# Mutating a nanobody against a rhodanese-like protein

The target is a rhodanese-like protein from *Rubinisphaera*, possibly a single domain of it. Its site spans helices, strands and loops, mixing hydrophobic and charged side chains.

Target sequence: MQTINRQQARELIDNEPDLAVVEVLNQEEYADFHLPRAEHVPYGDQFDQQIEQKFSDKTRPMLVYCKNTECPASDKAASRLDELGYRSVFDYEAGKVDWKEAGLPVER

Starting nanobody: QVKLEESGGGLVQAGGSLRLSCAASGSTFRIYFIGWFRQAPGKEREFVADIIRIFDITYYADSVKGRFTIYRDNYKNTVYLQMNSLKPEDTAVYYCNAYKRDLNANYWGQGTQVTVSS

Co-folded model of the target and the binder:
């Protein structure tokens, strides 16, 4: 997996139509706001099963994120995706608060 | 379609080096990954290394990490495999492979023989 910044995350979302964008926080966080095109797969006991069911093509580029730099869930999720055989895993470390505070569009 | 032409194979003594080239031509726009597999006699084809279009991320098989380096020249549509510290167990036919994700299509070269003598 590769840790990426906001500019790289923007480039992926804007230029990679096949990109899977995954928020790994709980439902309440996802419903509050999320990145464009983001799907919700919470990190936890069911993550492996849910991610493989939802994203069976392991060549698909995957962007994962959580709330901010203090949230460990996205790094853990990205590491787990590598272990499951996903070939293009990107961890947006600064998370969705950084995205929103930069004035970038969010979805609800 | 995509045509892949390998070159740079040959005979080399153990500890030596070779550089393989894979020139891609045809419909090369948005090749998702391009890289190398190898097949020794009596063995299954195995992954060696590739480079992914997104940020030019590289991946290596554990057996070649630290000895092989993959890189590309986008102007020439050419991918290189620098093979250093070669061992007899690296002896194989090396195949270039390109994948276009939008077509779910794999393309293969004809292969180039690498023989490492002890």
């Amino acid at each position: 997996m590769q840790t990426i910044n906001r500019q790289q995350a923007r480039e992926l979302i804007d230029n990679e139509p096949d990109l899977a964008v995954v928020e790994v926080l709980n439902q309440e966080e996802y419903a509050d706001f999320h990145l464009p095109r983001a799907e919700h797969v919470p990190y936890g006991d069911q993550f492996d099963q849910q991610i493989e069911q939802k994203f069976s093509d392991k060549t698909r580029p995957m962007l994962v994120y959580c709330k901010n730099t203090e949230c460990p869930a996205s790094d853990k999720a990205a590491s787990r995706l590598d272990e499951l055989g996903y070939r293009s895993v990107f961890d947006y470390e600064a998370g969705k608060v950084d995205w929103k505070e930069a004035g970038l569009p969010v979805e609800r | 379609q995509v045509k892949l032409e390998e070159s740079g194979g040959g005979l080399v003594q153990a500890g030596g080096s070779l550089r393989l080239s894979c020139a891609a031509s045809g419909s090369t726009f948005r090749i998702y990954f391009i890289g190398w597999f190898r097949q020794a006699p009596g063995k299954e084809r195995e992954f060696v290394a590739d480079i992914i279009r997104i940020f030019d991320i590289t991946y290596y098989a554990d057996s070649v990490k630290g000895r092989f380096t993959i890189y590309r020249d986008n102007y020439k549509n050419t991918v290189y495999l620098q093979m250093n510290s070669l061992k007899p167990e690296d002896t194989a036919v090396y195949y270039c492979n390109a994948y276009k994700r939008d077509l779910n299509a794999n393309y293969w070269g004809q292969g180039t023989q690498v023989t490492v003598s002890s």

All structures and binding effects here are computed, not measured, and may be mistaken. Residues are numbered sequentially along each chain, without an antibody numbering scheme. Every mutation is in the nanobody, whose binding loops are CDR1, CDR2 and CDR3. Each design is built from, and compared with, the best so far: the incumbent.

## p.Ile57Ser and p.Tyr99Phe

What follows from serine at 57 in CDR2 and phenylalanine at 99 in CDR3?

Predicted affinity increases, and this design becomes the incumbent. The starting nanobody cannot be placed reliably on the target, whereas now Ser57 hydrogen-bonds to target Gln2 and Phe99 rests against target Thr59. Either mutation could be responsible.

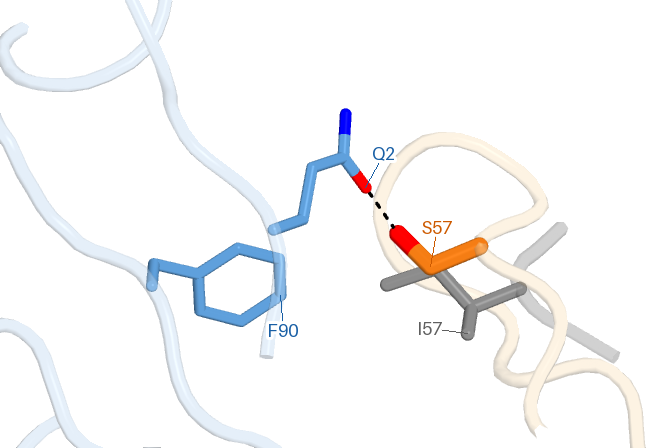
Close-up of p.Ile57Ser, with the old side chain gray, the new one orange, and target Gln2 and Phe90 blue. In every panel, a dashed line is a polar contact in that particular model; the text goes by what most predictions agree on, which may be fewer bonds.

## p.Ile52Phe

How does an aromatic ring fare at 52 in CDR2?

It is predicted to weaken binding. Ile52 lies against target Ser88 and Phe90, and with phenylalanine the binding mode becomes uncertain. The larger ring may fit poorly in this particular sequence background.

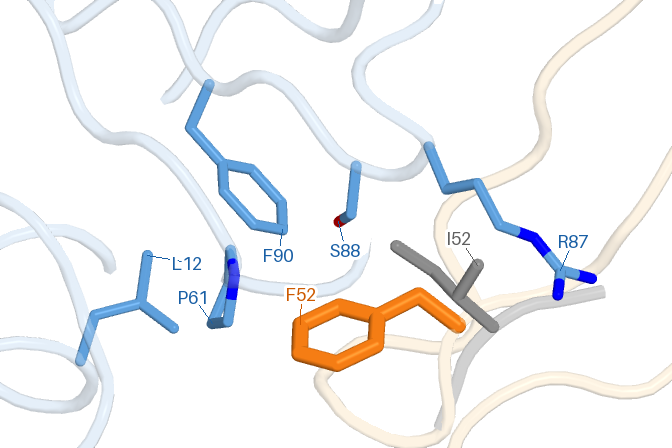
p.Ile52Phe near target Arg87, Ser88 and Phe90.

## p.Ile54Asn

What if Ile54 in CDR2 becomes asparagine?

Predicted affinity decreases sharply. Isoleucine touches target Leu12, Glu16, Pro61 and Phe90, while the variant has no dependable placement. A polar amide probably suits this largely nonpolar patch poorly.

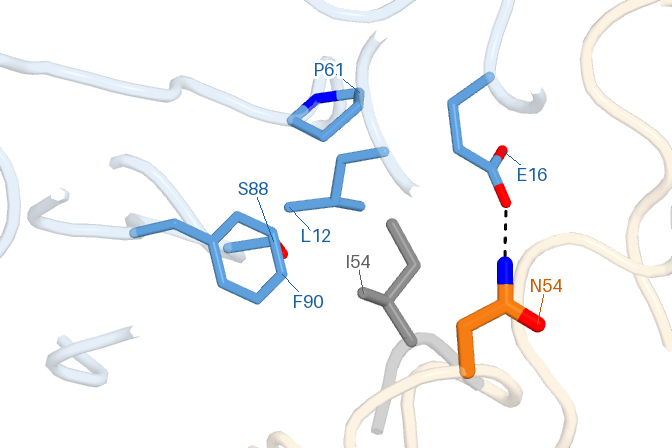
p.Ile54Asn among target Leu12, Glu16, Pro61 and Phe90.

## p.Ala105Val

Does valine in place of Ala105 in CDR3 matter?

The design is predicted to bind more tightly and becomes the incumbent. Neither residue makes lasting contact with the target, so contacts do not explain the gain.

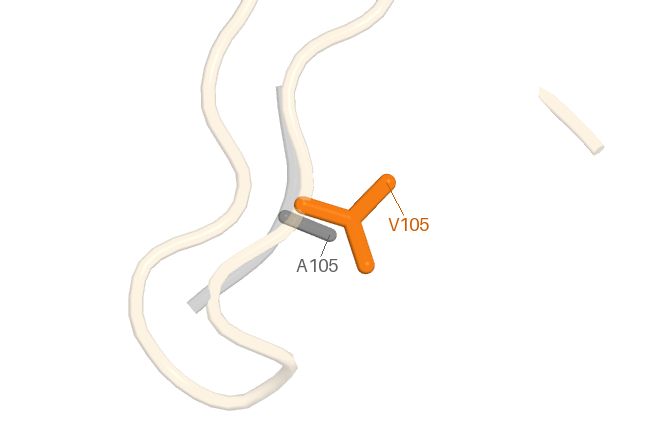
p.Ala105Val, with no target residue near enough to draw.

## p.Ile54His

What does histidine do at 54?

It is predicted to weaken binding greatly. Isoleucine's contacts with target Leu12, Glu16, Pro61 and Phe90 give way to an uncertain complex. As with asparagine, polarity is a plausible cause, here joined by a flat ring shape.

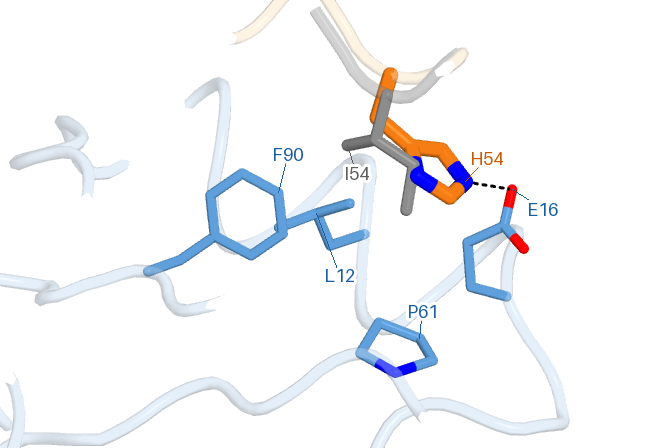
p.Ile54His beside target Leu12, Glu16, Pro61 and Phe90.

## p.Tyr32Arg and p.Phe33Leu

How does CDR1 respond to arginine at 32 and leucine at 33?

Predicted affinity falls steeply. In the incumbent, Tyr32 hydrogen-bonds to target Ser88, and Phe33 meets target Thr59 and Arg87. Without the two rings no reliable arrangement emerges, though their separate contributions are unknown.

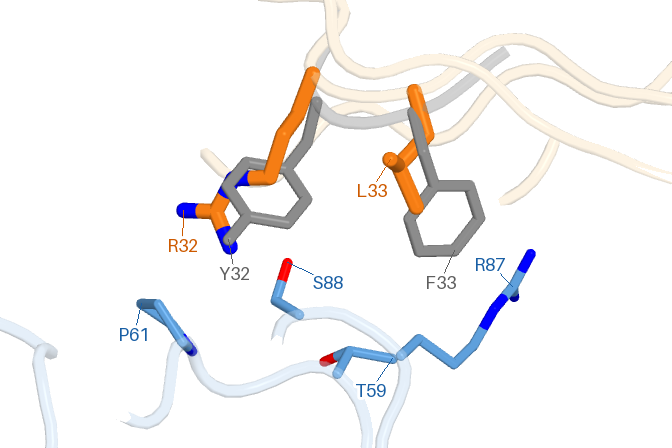
p.Tyr32Arg and p.Phe33Leu overlaid on the earlier design's pose, near target Thr59, Arg87 and Ser88.

## p.Phe29Asp and p.Ile52Phe

What happens when aspartate at 29 in CDR1 accompanies phenylalanine at 52?

The pair is predicted to strengthen binding greatly and is carried forward. Position 29 has no stable target contact before or after. Phe52 lies against target Arg87 and Ser88, where isoleucine met Ser88 and Phe90.

Other contacts rearrange. Ser57 reaches target Phe90, and Tyr32 settles against target Thr59, moving its hydrogen bond from target Ser88 to the Thr59 backbone. Phe33 leaves target Arg87, and Ile54 leaves target Leu12. Since p.Ile52Phe alone fares worse in an earlier background, its effect may depend on Asp29 or Val105, or Asp29 may supply the gain itself.

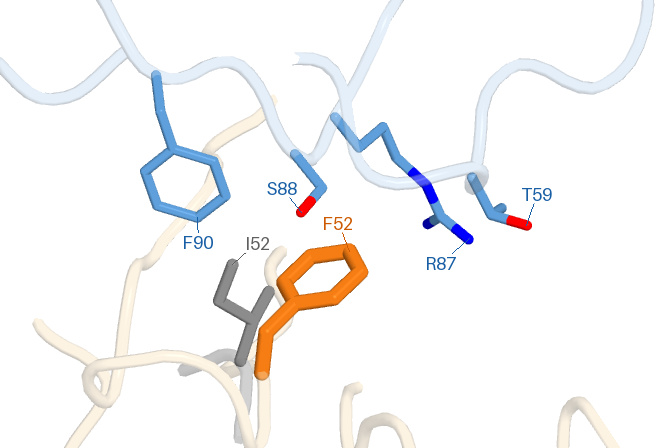
p.Ile52Phe with target Thr59, Arg87, Ser88 and Phe90.

## p.Phe33Ile and p.Tyr59Pro

What comes of isoleucine at 33 in CDR1 and proline at 59 in CDR2?

The design is predicted to bind far more weakly, and its orientation is unresolved. The incumbent's Phe33 touches target Thr59, while Tyr59 lies across target Asp82, Gly85 and Arg87 and hydrogen-bonds to the Asp82 backbone. Proline cannot supply that bond and may distort the chain, but either mutation could contribute.

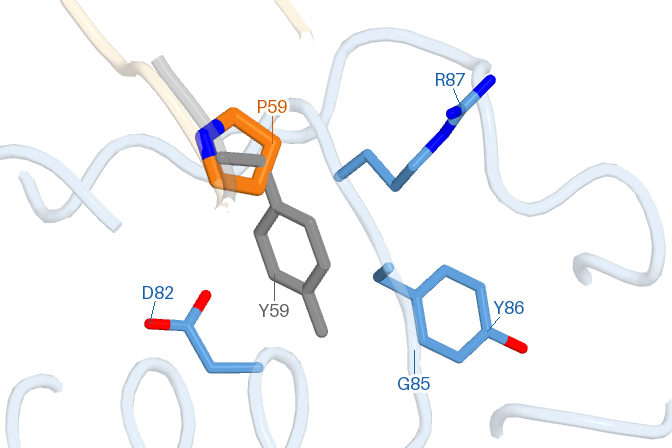
p.Tyr59Pro overlaid on the earlier design's pose, near target Asp82, Gly85, Tyr86 and Arg87.

## p.Phe55Gln and p.Tyr59Lys

How do glutamine at 55 and lysine at 59 fare in CDR2?

Predicted affinity decreases greatly, with no trustworthy placement. Phe55 normally covers target Ile4, Gln8, Leu12 and Phe90, and Tyr59 sits by target Arg87. Lost aromatic packing is a likely cause, and lysine might also repel that arginine.

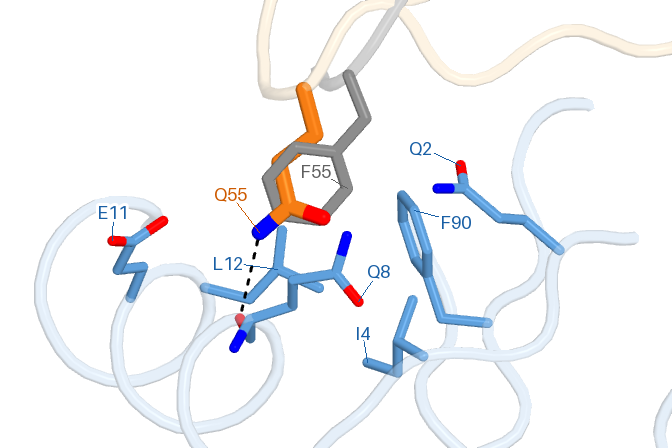
p.Phe55Gln facing target Ile4, Gln8, Leu12 and Phe90.

## p.Arg53Leu

What if leucine replaces Arg53 in CDR2?

Binding is predicted to weaken substantially. Arginine forms a salt bridge with target Glu16, whereas leucine finds no consistent partner. Tyr32 also loses target Thr59, and Phe55 loses target Ile4. The charge pair may help position the neighboring residues.

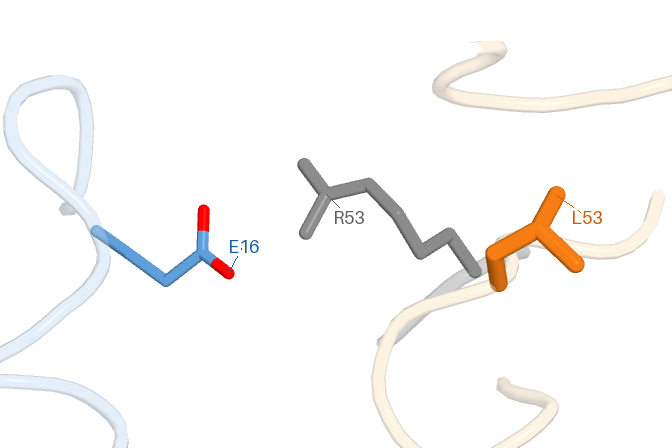
p.Arg53Leu beside target Glu16.

## p.Phe55Val

What is the effect of valine at 55?

Predicted affinity drops sharply, and the complex becomes ill-defined. Valine is hydrophobic but probably too short to span target Ile4, Gln8, Leu12 and Phe90 as the ring does.

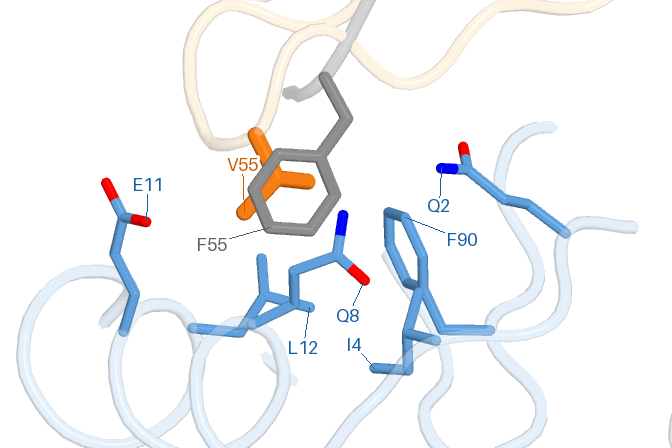
p.Phe55Val near target Ile4, Gln8, Leu12 and Phe90.

## p.Ile54Thr

How does threonine compare with isoleucine at 54?

This design is predicted to bind much more weakly. Thr54 keeps target Phe90 and hydrogen-bonds to target Glu16, but loses target Pro61, while Tyr32 leaves target Thr59. The added hydrogen bond apparently cannot repay the lost contacts.

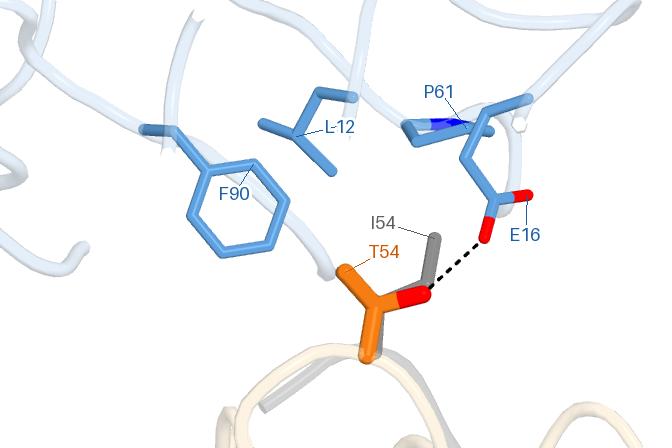
p.Ile54Thr with target Leu12, Glu16, Pro61 and Phe90.

## p.Phe55Asp

What does aspartate bring to position 55?

It is predicted to weaken binding severely. The ring's contacts with target Ile4, Gln8, Leu12 and Phe90 give way to an unreliable placement. Burying a charge on this patch, near target Glu11, is probably costly.

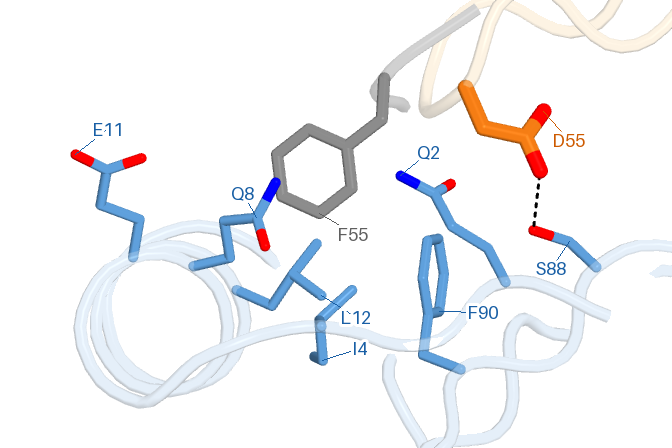
p.Phe55Asp near target Ile4, Glu11, Leu12 and Phe90.

## p.Asp50Ile and p.Phe52Leu

What happens with isoleucine at 50 and leucine at 52, both in CDR2?

Predicted affinity decreases markedly. Ile50 still touches target Arg87 but cannot form aspartate's salt bridge, and Leu52 keeps target Ser88 while losing Arg87. A looser hold on that arginine may outweigh the hydrogen bonds regained by Tyr32 and Ser57, although neither mutation is isolated.

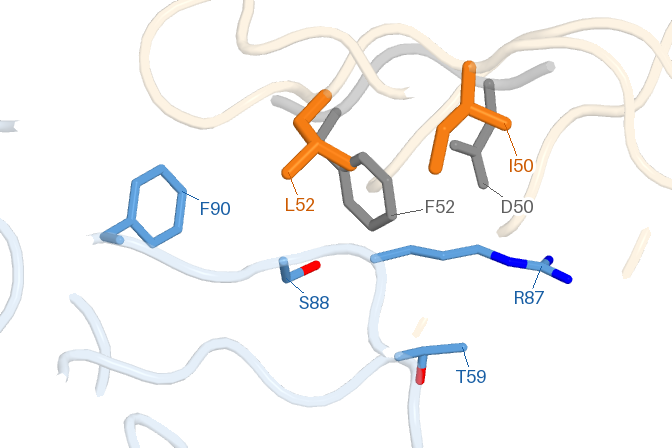
p.Asp50Ile and p.Phe52Leu beside target Arg87 and Ser88.

## p.Phe55Tyr and p.Ser57Ala

What results from adding a hydroxyl at 55 and removing one at 57?

The design is predicted to bind far more weakly. Tyr55 retains the ring's contacts and adds hydrogen bonds to target Glu11 and the backbone of target Gln8. Ala57 still meets target Phe90, though Tyr32 loses its packing against target Thr59. These contacts do not readily explain so large a loss.

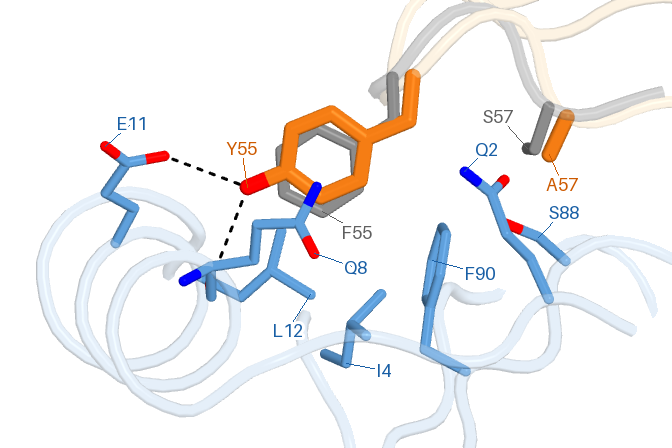
p.Phe55Tyr and p.Ser57Ala with target Gln2, Gln8, Glu11 and Phe90.

## p.Phe33His and p.Phe52Tyr

How do more polar rings fare at 33 and 52?

Together they are predicted to weaken binding greatly. Tyr52 keeps target Arg87 and Ser88, but His33 only grazes target Thr59 and Arg87, where phenylalanine rested on Thr59. Tyr32 also loses that threonine, and Phe55 loses target Ile4, suggesting a less snug fit.

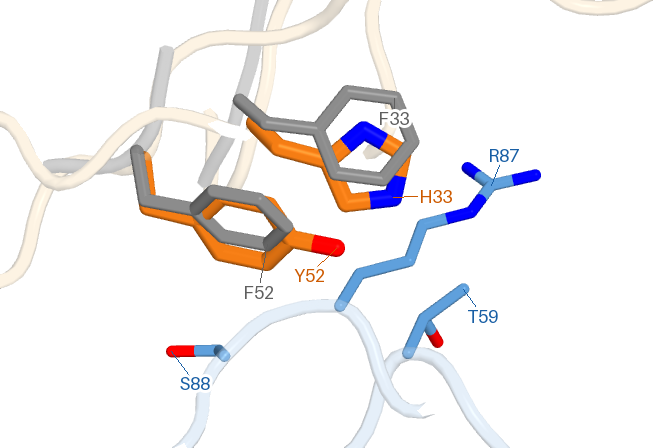
p.Phe33His and p.Phe52Tyr near target Thr59, Arg87 and Ser88.

## p.Ile54Met

What about methionine at 54?

Predicted affinity decreases. Met54 keeps target Glu16 but trades target Pro61 and Phe90 for Glu11 and Leu12, while Tyr32 moves its hydrogen bond from target Thr59 to Glu16. Staying nonpolar may make this loss milder than the others at 54, though the longer chain seems to shift the interface.

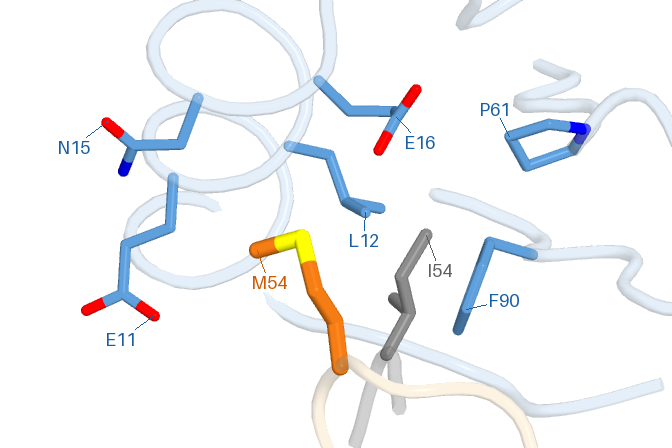
p.Ile54Met among target Glu11, Leu12, Glu16, Pro61 and Phe90.

## p.Arg101Tyr

What if Arg101 in CDR3 becomes tyrosine?

Binding is predicted to weaken sharply, and no convincing arrangement remains. Arg101 forms salt bridges with target Asp18 and Asp57 and lies against target Arg60 and Pro61. Those bridges, which tyrosine cannot make, probably outweigh any repulsion from target Arg60.

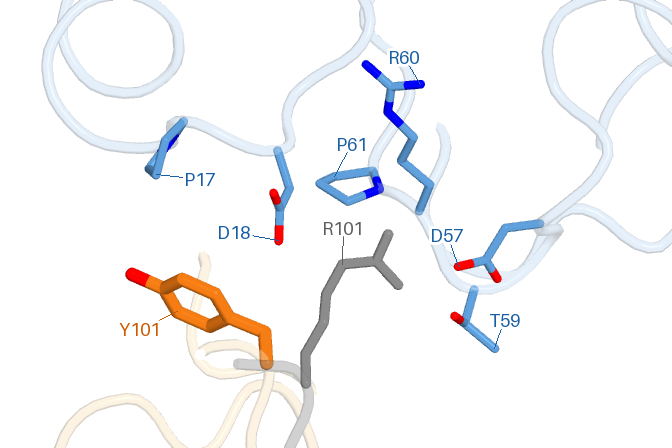
p.Arg101Tyr beside target Asp18, Asp57, Arg60 and Pro61.

## p.Phe52Tyr and p.Ile54Trp

How do tyrosine at 52 and tryptophan at 54 fare together?

Predicted affinity decreases greatly. Tyr52 gives up target Arg87 and reaches target Pro61 and Phe90, formerly Ile54's partners. Trp54 instead lies along target Glu11, Leu12 and Asn15, hydrogen-bonding to Glu16, and Tyr32 leaves target Thr59. The added bulk may displace the loops.

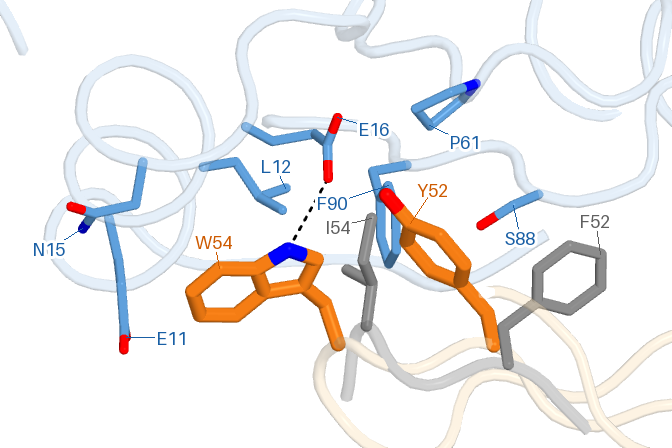
p.Phe52Tyr and p.Ile54Trp with target Leu12, Asn15, Glu16, Pro61 and Phe90.

## What this target wants from a binder

The best design carries p.Phe29Asp, p.Ile52Phe, p.Ile57Ser, p.Tyr99Phe and p.Ala105Val. It is predicted to bind far more tightly than the start, with a confidently modelled interface.

Final nanobody: QVKLEESGGGLVQAGGSLRLSCAASGSTDRIYFIGWFRQAPGKEREFVADIFRIFDSTYYADSVKGRFTIYRDNYKNTVYLQMNSLKPEDTAVYYCNAFKRDLNVNYWGQGTQVTVSS

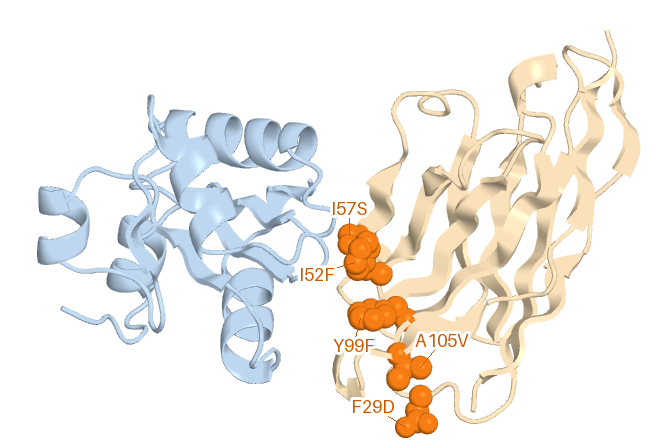
The final complex, with the target pale blue, the nanobody pale orange and the mutated side chains as orange spheres.

The predictions favor a hydrophobic center in CDR2: phenylalanine at 55 over target Ile4, Leu12 and Phe90, and compact, branched isoleucine at 54 against target Pro61 and Phe90, with small Ser57 alongside. Around this center they favor aromatic rings, with Tyr32 and Phe33 on target Thr59, and Phe52, Tyr59 and framework Phe47 on target Arg87.

They also favor matched charges: Asp50 with target Arg87, Arg53 with target Glu16, and Arg101 with target Asp18 and Asp57. Asp29, Phe99 and Val105 are retained without a steady role in the final contacts.

The predictions argue against polar or larger residues at 54, smaller or polar ones at 55, and removing the salt bridges or CDR1 rings. Extra hydrogen bonds do not guarantee higher predicted affinity, and a mutation that fares poorly alone can still belong to a favorable combination.